The target is the cell division protein ZapA from Erythrobacteraceae.

Target sequence: MAGKAAPEIYRHSTDVQILCTRARSLARAIDTAADEALGEESPELRRRALSLIVDFASMIEREAEDAIAKAERIEILSRAIKPVAEEEQ

Starting binder, a nanobody numbered sequentially along its chain: QVQLQESGGGLVQAGGSLRLSCTVSGRIFSADILGWFRQAAGKGREFVAAMIWGVDLTYHTDSVKGRFTISKDSAKNTMYLQMNSLKPEDTAVYYCAHILGFFGGPWREEDINWGQGTQVTVSS

The two are predicted to dock like this:
Amino acid sequence: MAGKAAPEIYRHSTDVQILCTRARSLARAIDTAADEALGEESPELRRRALSLIVDFASMIEREAEDAIAKAERIEILSRAIKPVAEEEQ
Amino acid sequence: QVQLQESGGGLVQAGGSLRLSCTVSGRIFSADILGWFRQAAGKGREFVAAMIWGVDLTYHTDSVKGRFTISKDSAKNTMYLQMNSLKPEDTAVYYCAHILGFFGGPWREEDINWGQGTQVTVSS
Repeated sequence: MAGKAAPEIYRHSTDVQILCTRARSLARAIDTAADEALGEESPELRRRALSLIVDFASMIEREAEDAIAKAERIEILSRAIKPVAEEEQ
Repeated sequence: QVQLQESGGGLVQAGGSLRLSCTVSGRIFSADILGWFRQAAGKGREFVAAMIWGVDLTYHTDSVKGRFTISKDSAKNTMYLQMNSLKPEDTAVYYCAHILGFFGGPWREEDINWGQGTQVTVSS
């Protein structure tokens, strides 16, 4: 049990970092799409830029949920490494 | 609406390299999503890689990670797919795509503007 926890914690921690970095890039993509929509006179092209904002926001939500799940898994695995014995002495 | 023209396909030996190009014409937003799909004989089209045009964000399907790299030259309005360590399983028609819907979830063909395709054949 404990022998498998450290590699899995490392993998989940790396995944959280990757997911958060990607979410930050998607937030930048939203800013870019908003600027493009605000500057666009064509209704069709403006609608395309606004649709991208909706897509990117949905992707951020999914990636954040994924990162939360991995962080919860790290918490569980961390307890397997340091069991209740520390509290009991 | 953007127009897409692929080039650079051909015959290559296993382990070899090939770079595909996609020239994009028409209005491209920095937030637009562009990518590559492929279709092996008798199979459906499958996602290979995508990028957001003006943001440093790319996605690759697991089977090509570490071997294929998507990139662009903004001055030439050209997207590239660098394919290294090619395997016979990579043999397919490769399509440049302007993706109008989600590419991280289930994609629908009606949400994609397709190029004409370029054949890549990897011999053993």

All structures and outcomes here are computed predictions, and none has been measured in an assay.

## Variant 1: position 59

Does mutating the binder's Tyr59 to Phe cost us any binding?

Prediction: No, it gains binding. Both rings lie against the target's Arg22 and Met59, so this CDR2 contact does not seem to need the hydroxyl. The binder's Gly104 also gains a backbone hydrogen bond to target Arg62. This variant becomes the template, the best design so far, on which new mutations are made.

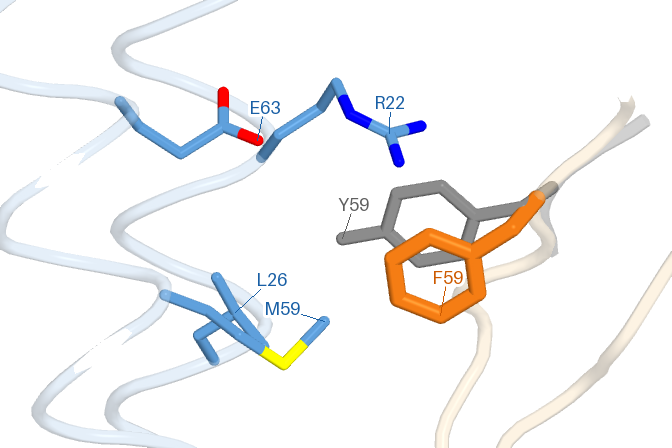
Binder Tyr59 to Phe near target Arg22, Leu26, Met59 and Glu63, with the old side chain gray, the new one orange and target residues blue. Dashes in these pictures mark polar contacts in a single prediction; only those that persist from model to model count as bonds in the text.

## Variant 2: position 104

Determine whether binding rises after Gly104 to Leu in CDR3.

Prediction: No, it falls steeply. Leucine meets the target's Met59 but gives up glycine's backbone hydrogen bond to Arg62. Over in CDR1, binder Arg27 loses its backbone bond to target Arg48, and binder Phe29 leaves target Ala49. A side chain here may force a loop shape that unsettles the whole fit. Gly104 stays.

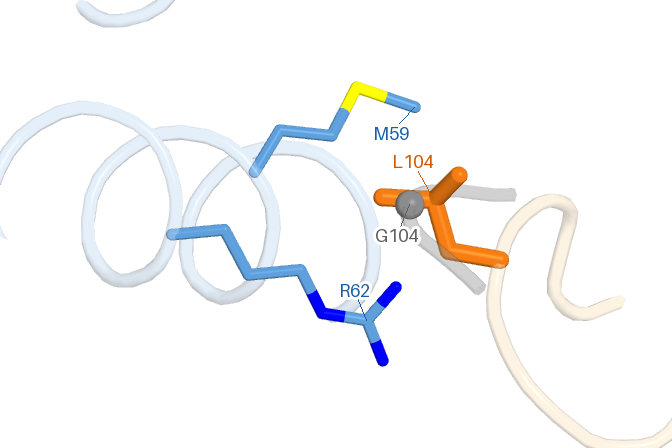
Binder Gly104 to Leu, with target Met59 and Arg62.

## Variant 3: position 30

Does the Ser30 to His variant still hold onto the target as well as before?

Prediction: Yes, and even better. Either residue at this CDR1 position makes a backbone hydrogen bond to the target's Glu36. Histidine's ring could offer that acid another hydrogen bond donor, but the unchanged contacts do not establish a cause. His30 joins the template.

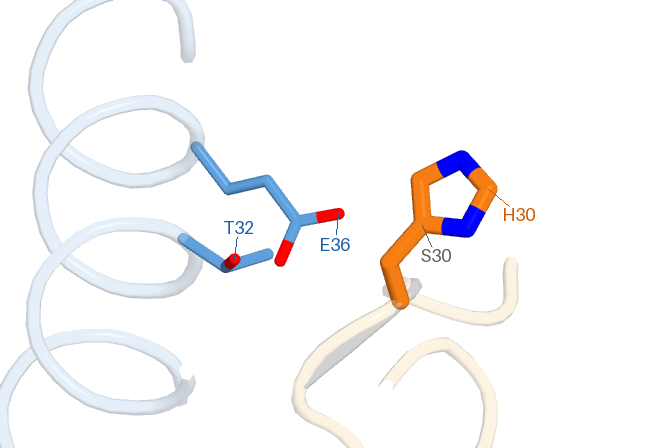
Binder Ser30 to His, beside target Thr32 and Glu36.

## Variant 4: position 103

Is there a binding cost to Phe103 to Gly in CDR3?

Prediction: No cost; binding holds. The ring's contact with target Met59 disappears, while glycine makes a backbone hydrogen bond to target Arg62 and binder Leu100 settles against target Arg48. These gains may offset the loss. With no net benefit, the template keeps Phe103.

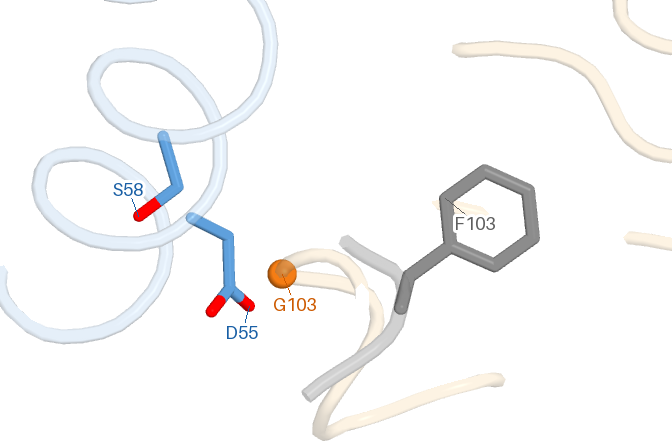
Binder Phe103 to Gly near target Asp55 and Ser58, with the old binder overlaid on the new pose.

## Variant 5: position 27

Determine whether binding rises after Arg27 to Ser in CDR1.

Prediction: No, it falls. Arginine forms a salt bridge with the target's Glu40 and a backbone hydrogen bond to its Arg48. Serine keeps neither and only grazes Arg48. It probably lacks the reach and positive charge that suit this acidic loop residue, and Arg27 is retained.

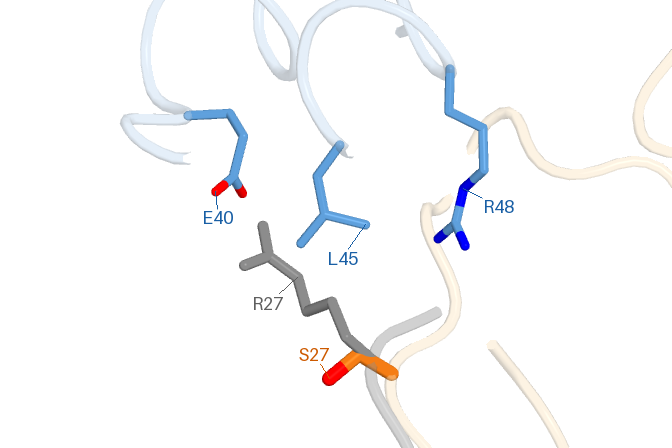
Binder Arg27 to Ser, with target Glu40, Leu45 and Arg48.

## Variant 6: positions 103 and 104

With Phe103 to Leu and Gly104 to Val together, does the binder hold on as well as before?

Prediction: No, it holds on far less well. In the template, Phe103 rests on target Met59 and Gly104 bonds to target Arg62 through the backbone. The variant has no reliable placement, so its contacts cannot be read. Variant 2 makes the loss of Gly104 a suspect, although this pair does not separate the two effects. Neither mutation is kept.

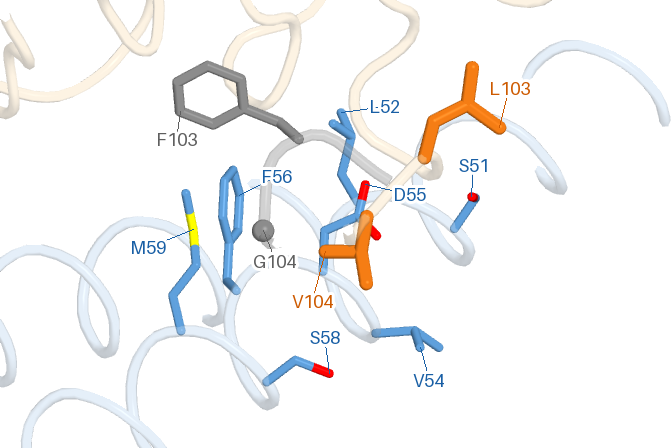
Binder Phe103 to Leu and Gly104 to Val, overlaid on the template's pose near target Leu52, Asp55, Phe56 and Met59.

## Variant 7: position 102

Does Phe102 to Lys in CDR3 cost us any binding?

Prediction: No, binding is about level. Both residues make a backbone hydrogen bond to the target's Asp55, which may be why such different side chains are interchangeable. Lysine forms no salt bridge despite the nearby acid. Phe102 remains.

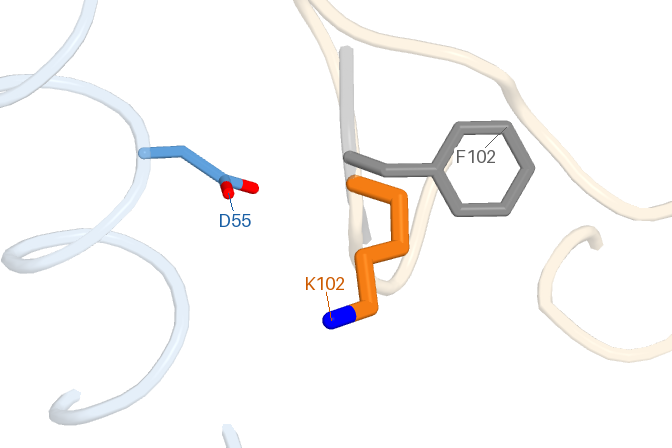
Binder Phe102 to Lys, beside target Asp55.

## Variant 8: positions 30 and 56

Determine whether binding rises after His30 to Tyr in CDR1 combined with Asp56 to Thr in CDR2.

Prediction: No, it drops. Tyrosine keeps histidine's backbone hydrogen bond to target Glu36, and threonine only brushes target Ser25, as aspartate does. The contacts do not explain the drop, and neither mutation can be singled out. The template is unchanged.

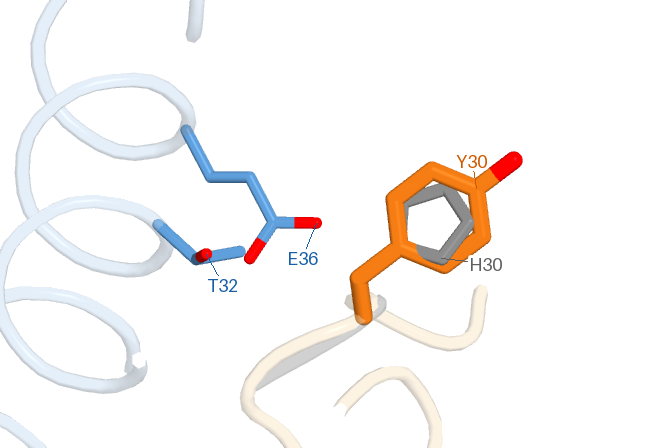
Binder His30 to Tyr, with target Thr32 and Glu36.

## Variant 9: position 32

Does the Asp32 to Trp variant grip the target as well as the template does?

Prediction: Yes, about as well. Aspartate's salt bridge from CDR1 to target Arg48 is lost, and tryptophan makes only a glancing contact with target Leu52. Binder Phe29 shifts from the target's Arg48 and Ala49 toward Glu40. The salt bridge appears replaceable, though what compensates is unclear. Asp32 stays.

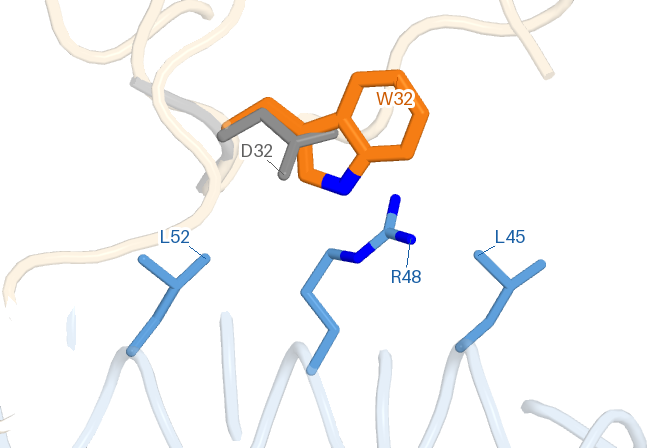
Binder Asp32 to Trp, with target Leu45, Arg48 and Leu52.

## Variant 10: position 100

Do we give up any binding with Leu100 to Ala in CDR3?

Prediction: Yes, a great deal is lost. Leucine only skims the target's Arg48 and Ser51, yet the alanine variant cannot be placed with confidence. Such light contacts do not account for the loss; leucine's bulk may instead support the binder's own loop. Leu100 is retained.

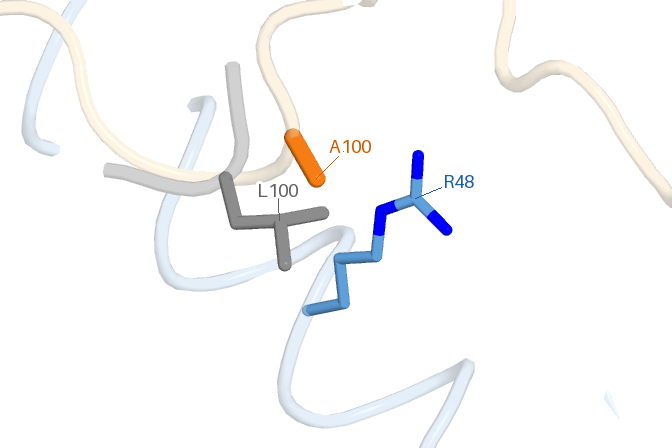
Binder Leu100 to Ala, near target Arg48.

## Variant 11: position 100

Determine whether binding rises after Leu100 to Ile.

Prediction: No, it stays flat. Isoleucine makes no consistent contact with the target, losing even leucine's light touch on Arg48 and Ser51. Set beside alanine, this suggests that hydrophobic bulk matters more here than direct contact. The template keeps leucine.

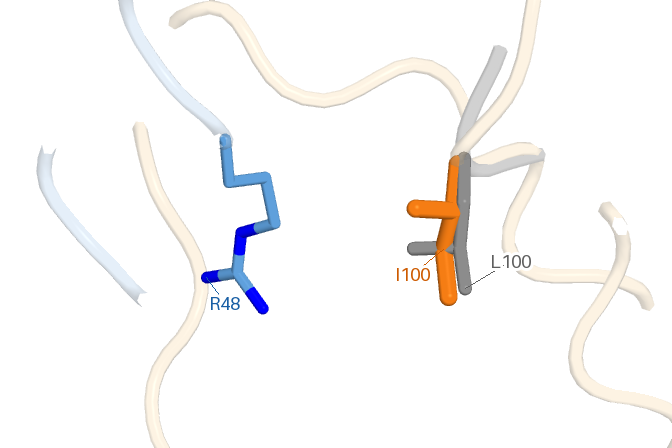
Binder Leu100 to Ile, near target Arg48.

## Variant 12: position 57

Does the Leu57 to Trp variant still hold onto the target as well?

Prediction: Yes, just as well. Tryptophan preserves this CDR2 position's packing on target Arg22, Ser25 and Leu26 and extends it to Met59. Binder Asp56 adds a backbone hydrogen bond to target Ser25. There seems to be room for a large ring, but the extra contacts bring no predicted advantage, so Leu57 stays.

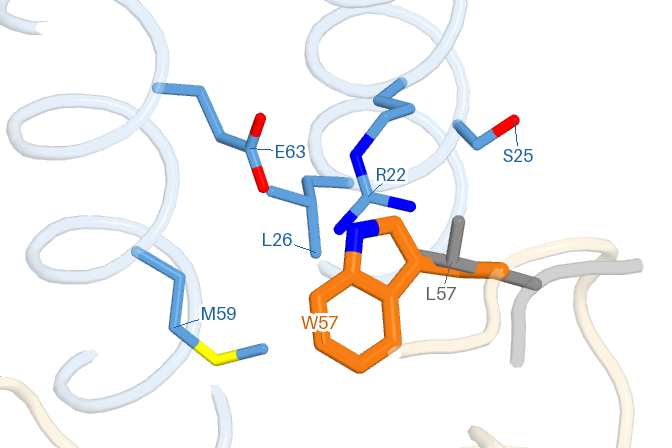
Binder Leu57 to Trp, among target Arg22, Ser25, Leu26, Met59 and Glu63.

## Variant 13: position 59

Does changing the binder's Phe59 back to Tyr cost us any binding?

Prediction: Yes, binding is lost. In the current template, phenylalanine lies against target Met59. Tyrosine keeps that contact, adds one with Arg22 and hydrogen bonds to Glu63, yet fares worse, in agreement with variant 1. Perhaps the new bond does not repay the cost of stripping water from the hydroxyl. Phe59 remains.

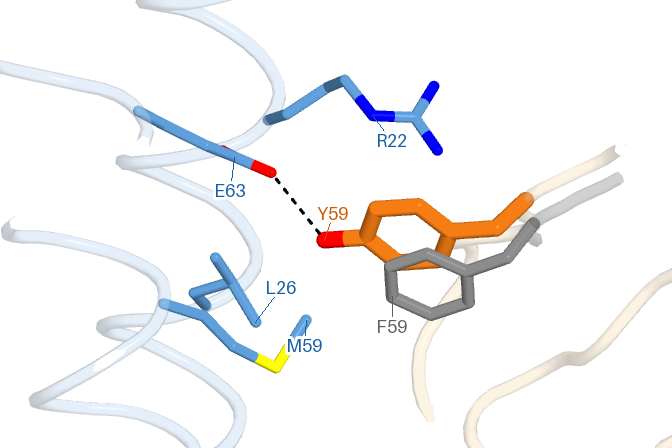
Binder Phe59 to Tyr, with target Arg22, Leu26, Met59 and Glu63.

## Variant 14: position 32

Determine whether binding rises after Asp32 to Tyr.

Prediction: No, it falls. The salt bridge to target Arg48 gives way to faint contacts with Leu45 and Leu52, and binder Phe29 again trades target Arg48 for Glu40. Tryptophan loses the same bridge at no predicted cost, so that loss cannot be the whole explanation. The larger ring may compensate better, though the contacts do not show how. Asp32 is kept.

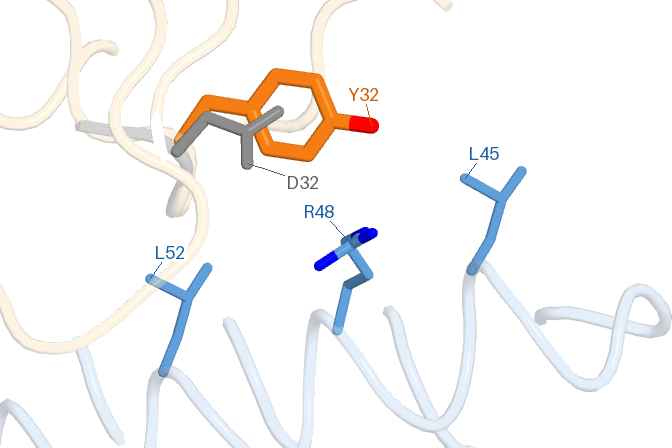
Binder Asp32 to Tyr, with target Leu45, Arg48 and Leu52.

## Variant 15: position 29

Does the Phe29 to Thr variant hold on as well as the template?

Prediction: No, its hold is much weaker. The CDR1 phenylalanine nestles among the target's Glu36, Leu45, Arg48 and Ala49, whereas the threonine variant finds no dependable pose. A small polar residue probably cannot fill this site, which is lined by two nonpolar residues and the carbon stems of two charged ones. Phe29 stays.

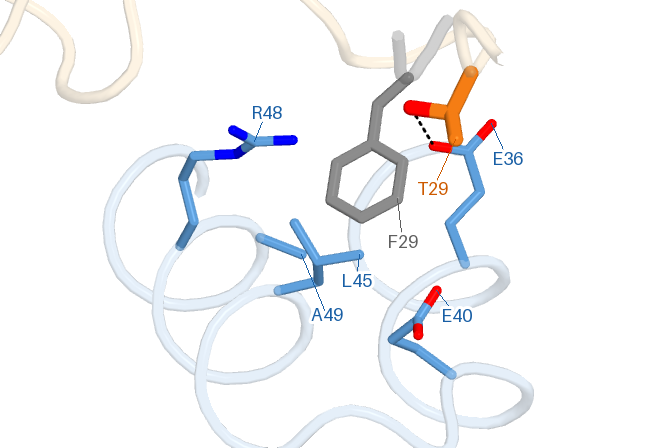
Binder Phe29 to Thr, among target Glu36, Glu40, Leu45, Arg48 and Ala49.

## Variant 16: positions 31 and 33

Do Ala31 to Pro and Ile33 to Phe, both in CDR1, together cost us any binding?

Prediction: Yes, the loss is large. Proline keeps alanine's contacts with target Thr32 and Ala33 and adds Ala29 and Phe56. However, it has no backbone NH, and the hydrogen bond to target Glu36 disappears. Phenylalanine reaches target Met59 in place of isoleucine's partners, Leu52 and Phe56.

Binder Arg27, Phe29 and His98 gain contacts, but CDR2 pulls away: binder Ile52 leaves target Ala29, and binder Val55 and Leu57 leave target Ser25. The binder appears to sit differently, and either mutation could be responsible. Both are discarded.

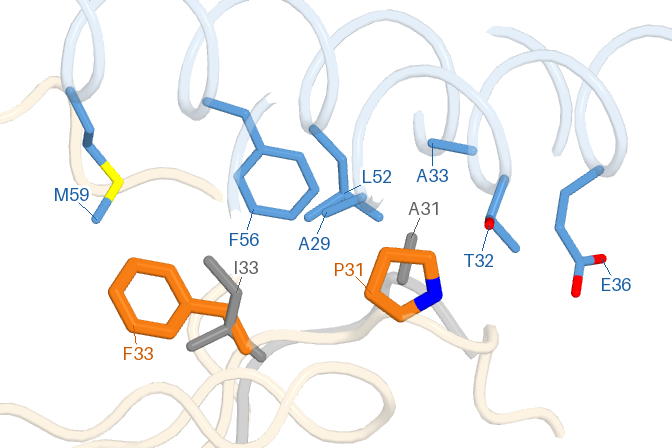
Binder Ala31 to Pro and Ile33 to Phe, with target Ala29, Thr32, Ala33, Glu36, Leu52, Phe56 and Met59.

## Variant 17: positions 101 and 103

Determine whether binding rises after Gly101 to Lys together with Phe103 to Gly.

Prediction: Yes, it rises. Lys101 only grazes target Asp55, like the glycine it replaces. Gly103 exchanges the ring's contact with target Met59 for backbone hydrogen bonds to Asp55 and Arg62. Phe103 to Gly alone is neutral in variant 4, so the gain appears to need lysine, by itself or in partnership. Its charge may suit Asp55, although no salt bridge forms. Both mutations enter the template.

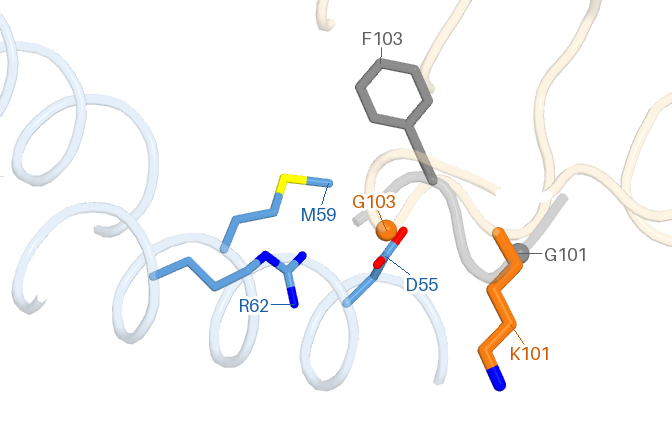
Binder Gly101 to Lys and Phe103 to Gly, with target Asp55, Met59 and Arg62.

## Variant 18: position 103

Does the Gly103 to Leu variant still hold onto the target as well as before?

Prediction: Yes, about equally well. Leucine keeps the backbone hydrogen bond to target Arg62 and drops the one to Asp55. That second bond seems dispensable, and position 103 appears far more tolerant than 104. The template keeps Gly103.

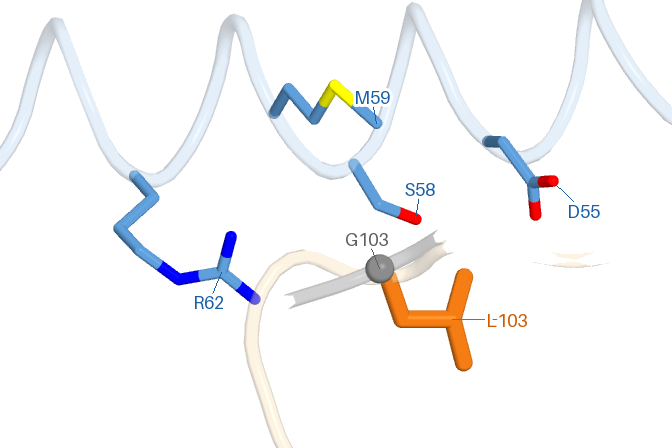
Binder Gly103 to Leu, with target Asp55, Ser58, Met59 and Arg62.

## What the predictions favor

The best design overall is variant 17, carrying Ser30 to His, Tyr59 to Phe, Gly101 to Lys and Phe103 to Gly. It is predicted to bind far better than the starting nanobody, with a confidently modelled interface.

Final sequence: QVQLQESGGGLVQAGGSLRLSCTVSGRIFHADILGWFRQAAGKGREFVAAMIWGVDLTFHTDSVKGRFTISKDSAKNTMYLQMNSLKPEDTAVYYCAHILKFGGGPWREEDINWGQGTQVTVSS

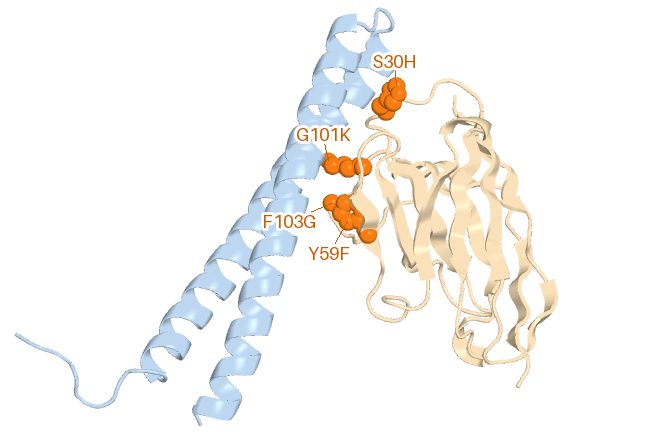
The whole final complex, with the target pale blue, the binder pale orange and side chains that differ from the start as orange spheres.

On this largely helical surface, the predictions favor a CDR1 with aromatic Phe29 against target Leu45, Arg48 and Ala49, and positive Arg27 paired with target Glu40. Binder His30 and Ala31 both hydrogen bond to target Glu36, and His30 has a side-chain bond to it as well in the final model. Binder Asp32 pairs with target Arg48, although tryptophan can stand in.

They also favor nonpolar contacts across the target's helices. Binder Ile33 and Ile52 meet target Phe56, though neither is tested alone. Binder position 57 accepts leucine or tryptophan, and position 59 prefers phenylalanine against target Met59. In CDR3, the preference is for leucine or isoleucine at 100, glycine at 104, and Lys101 as tested alongside Gly103. Positions 102 and 103 tolerate varied side chains and reach target Asp55 and Arg62 through the backbone.

The changes to avoid in the binder are small residues at 27, 29 or 100, tyrosine at 32 or 59, and bulk at 104, along with the pairs Pro31 with Phe33 and Tyr30 with Thr56. On this target, extra contacts alone do not ensure better predicted binding.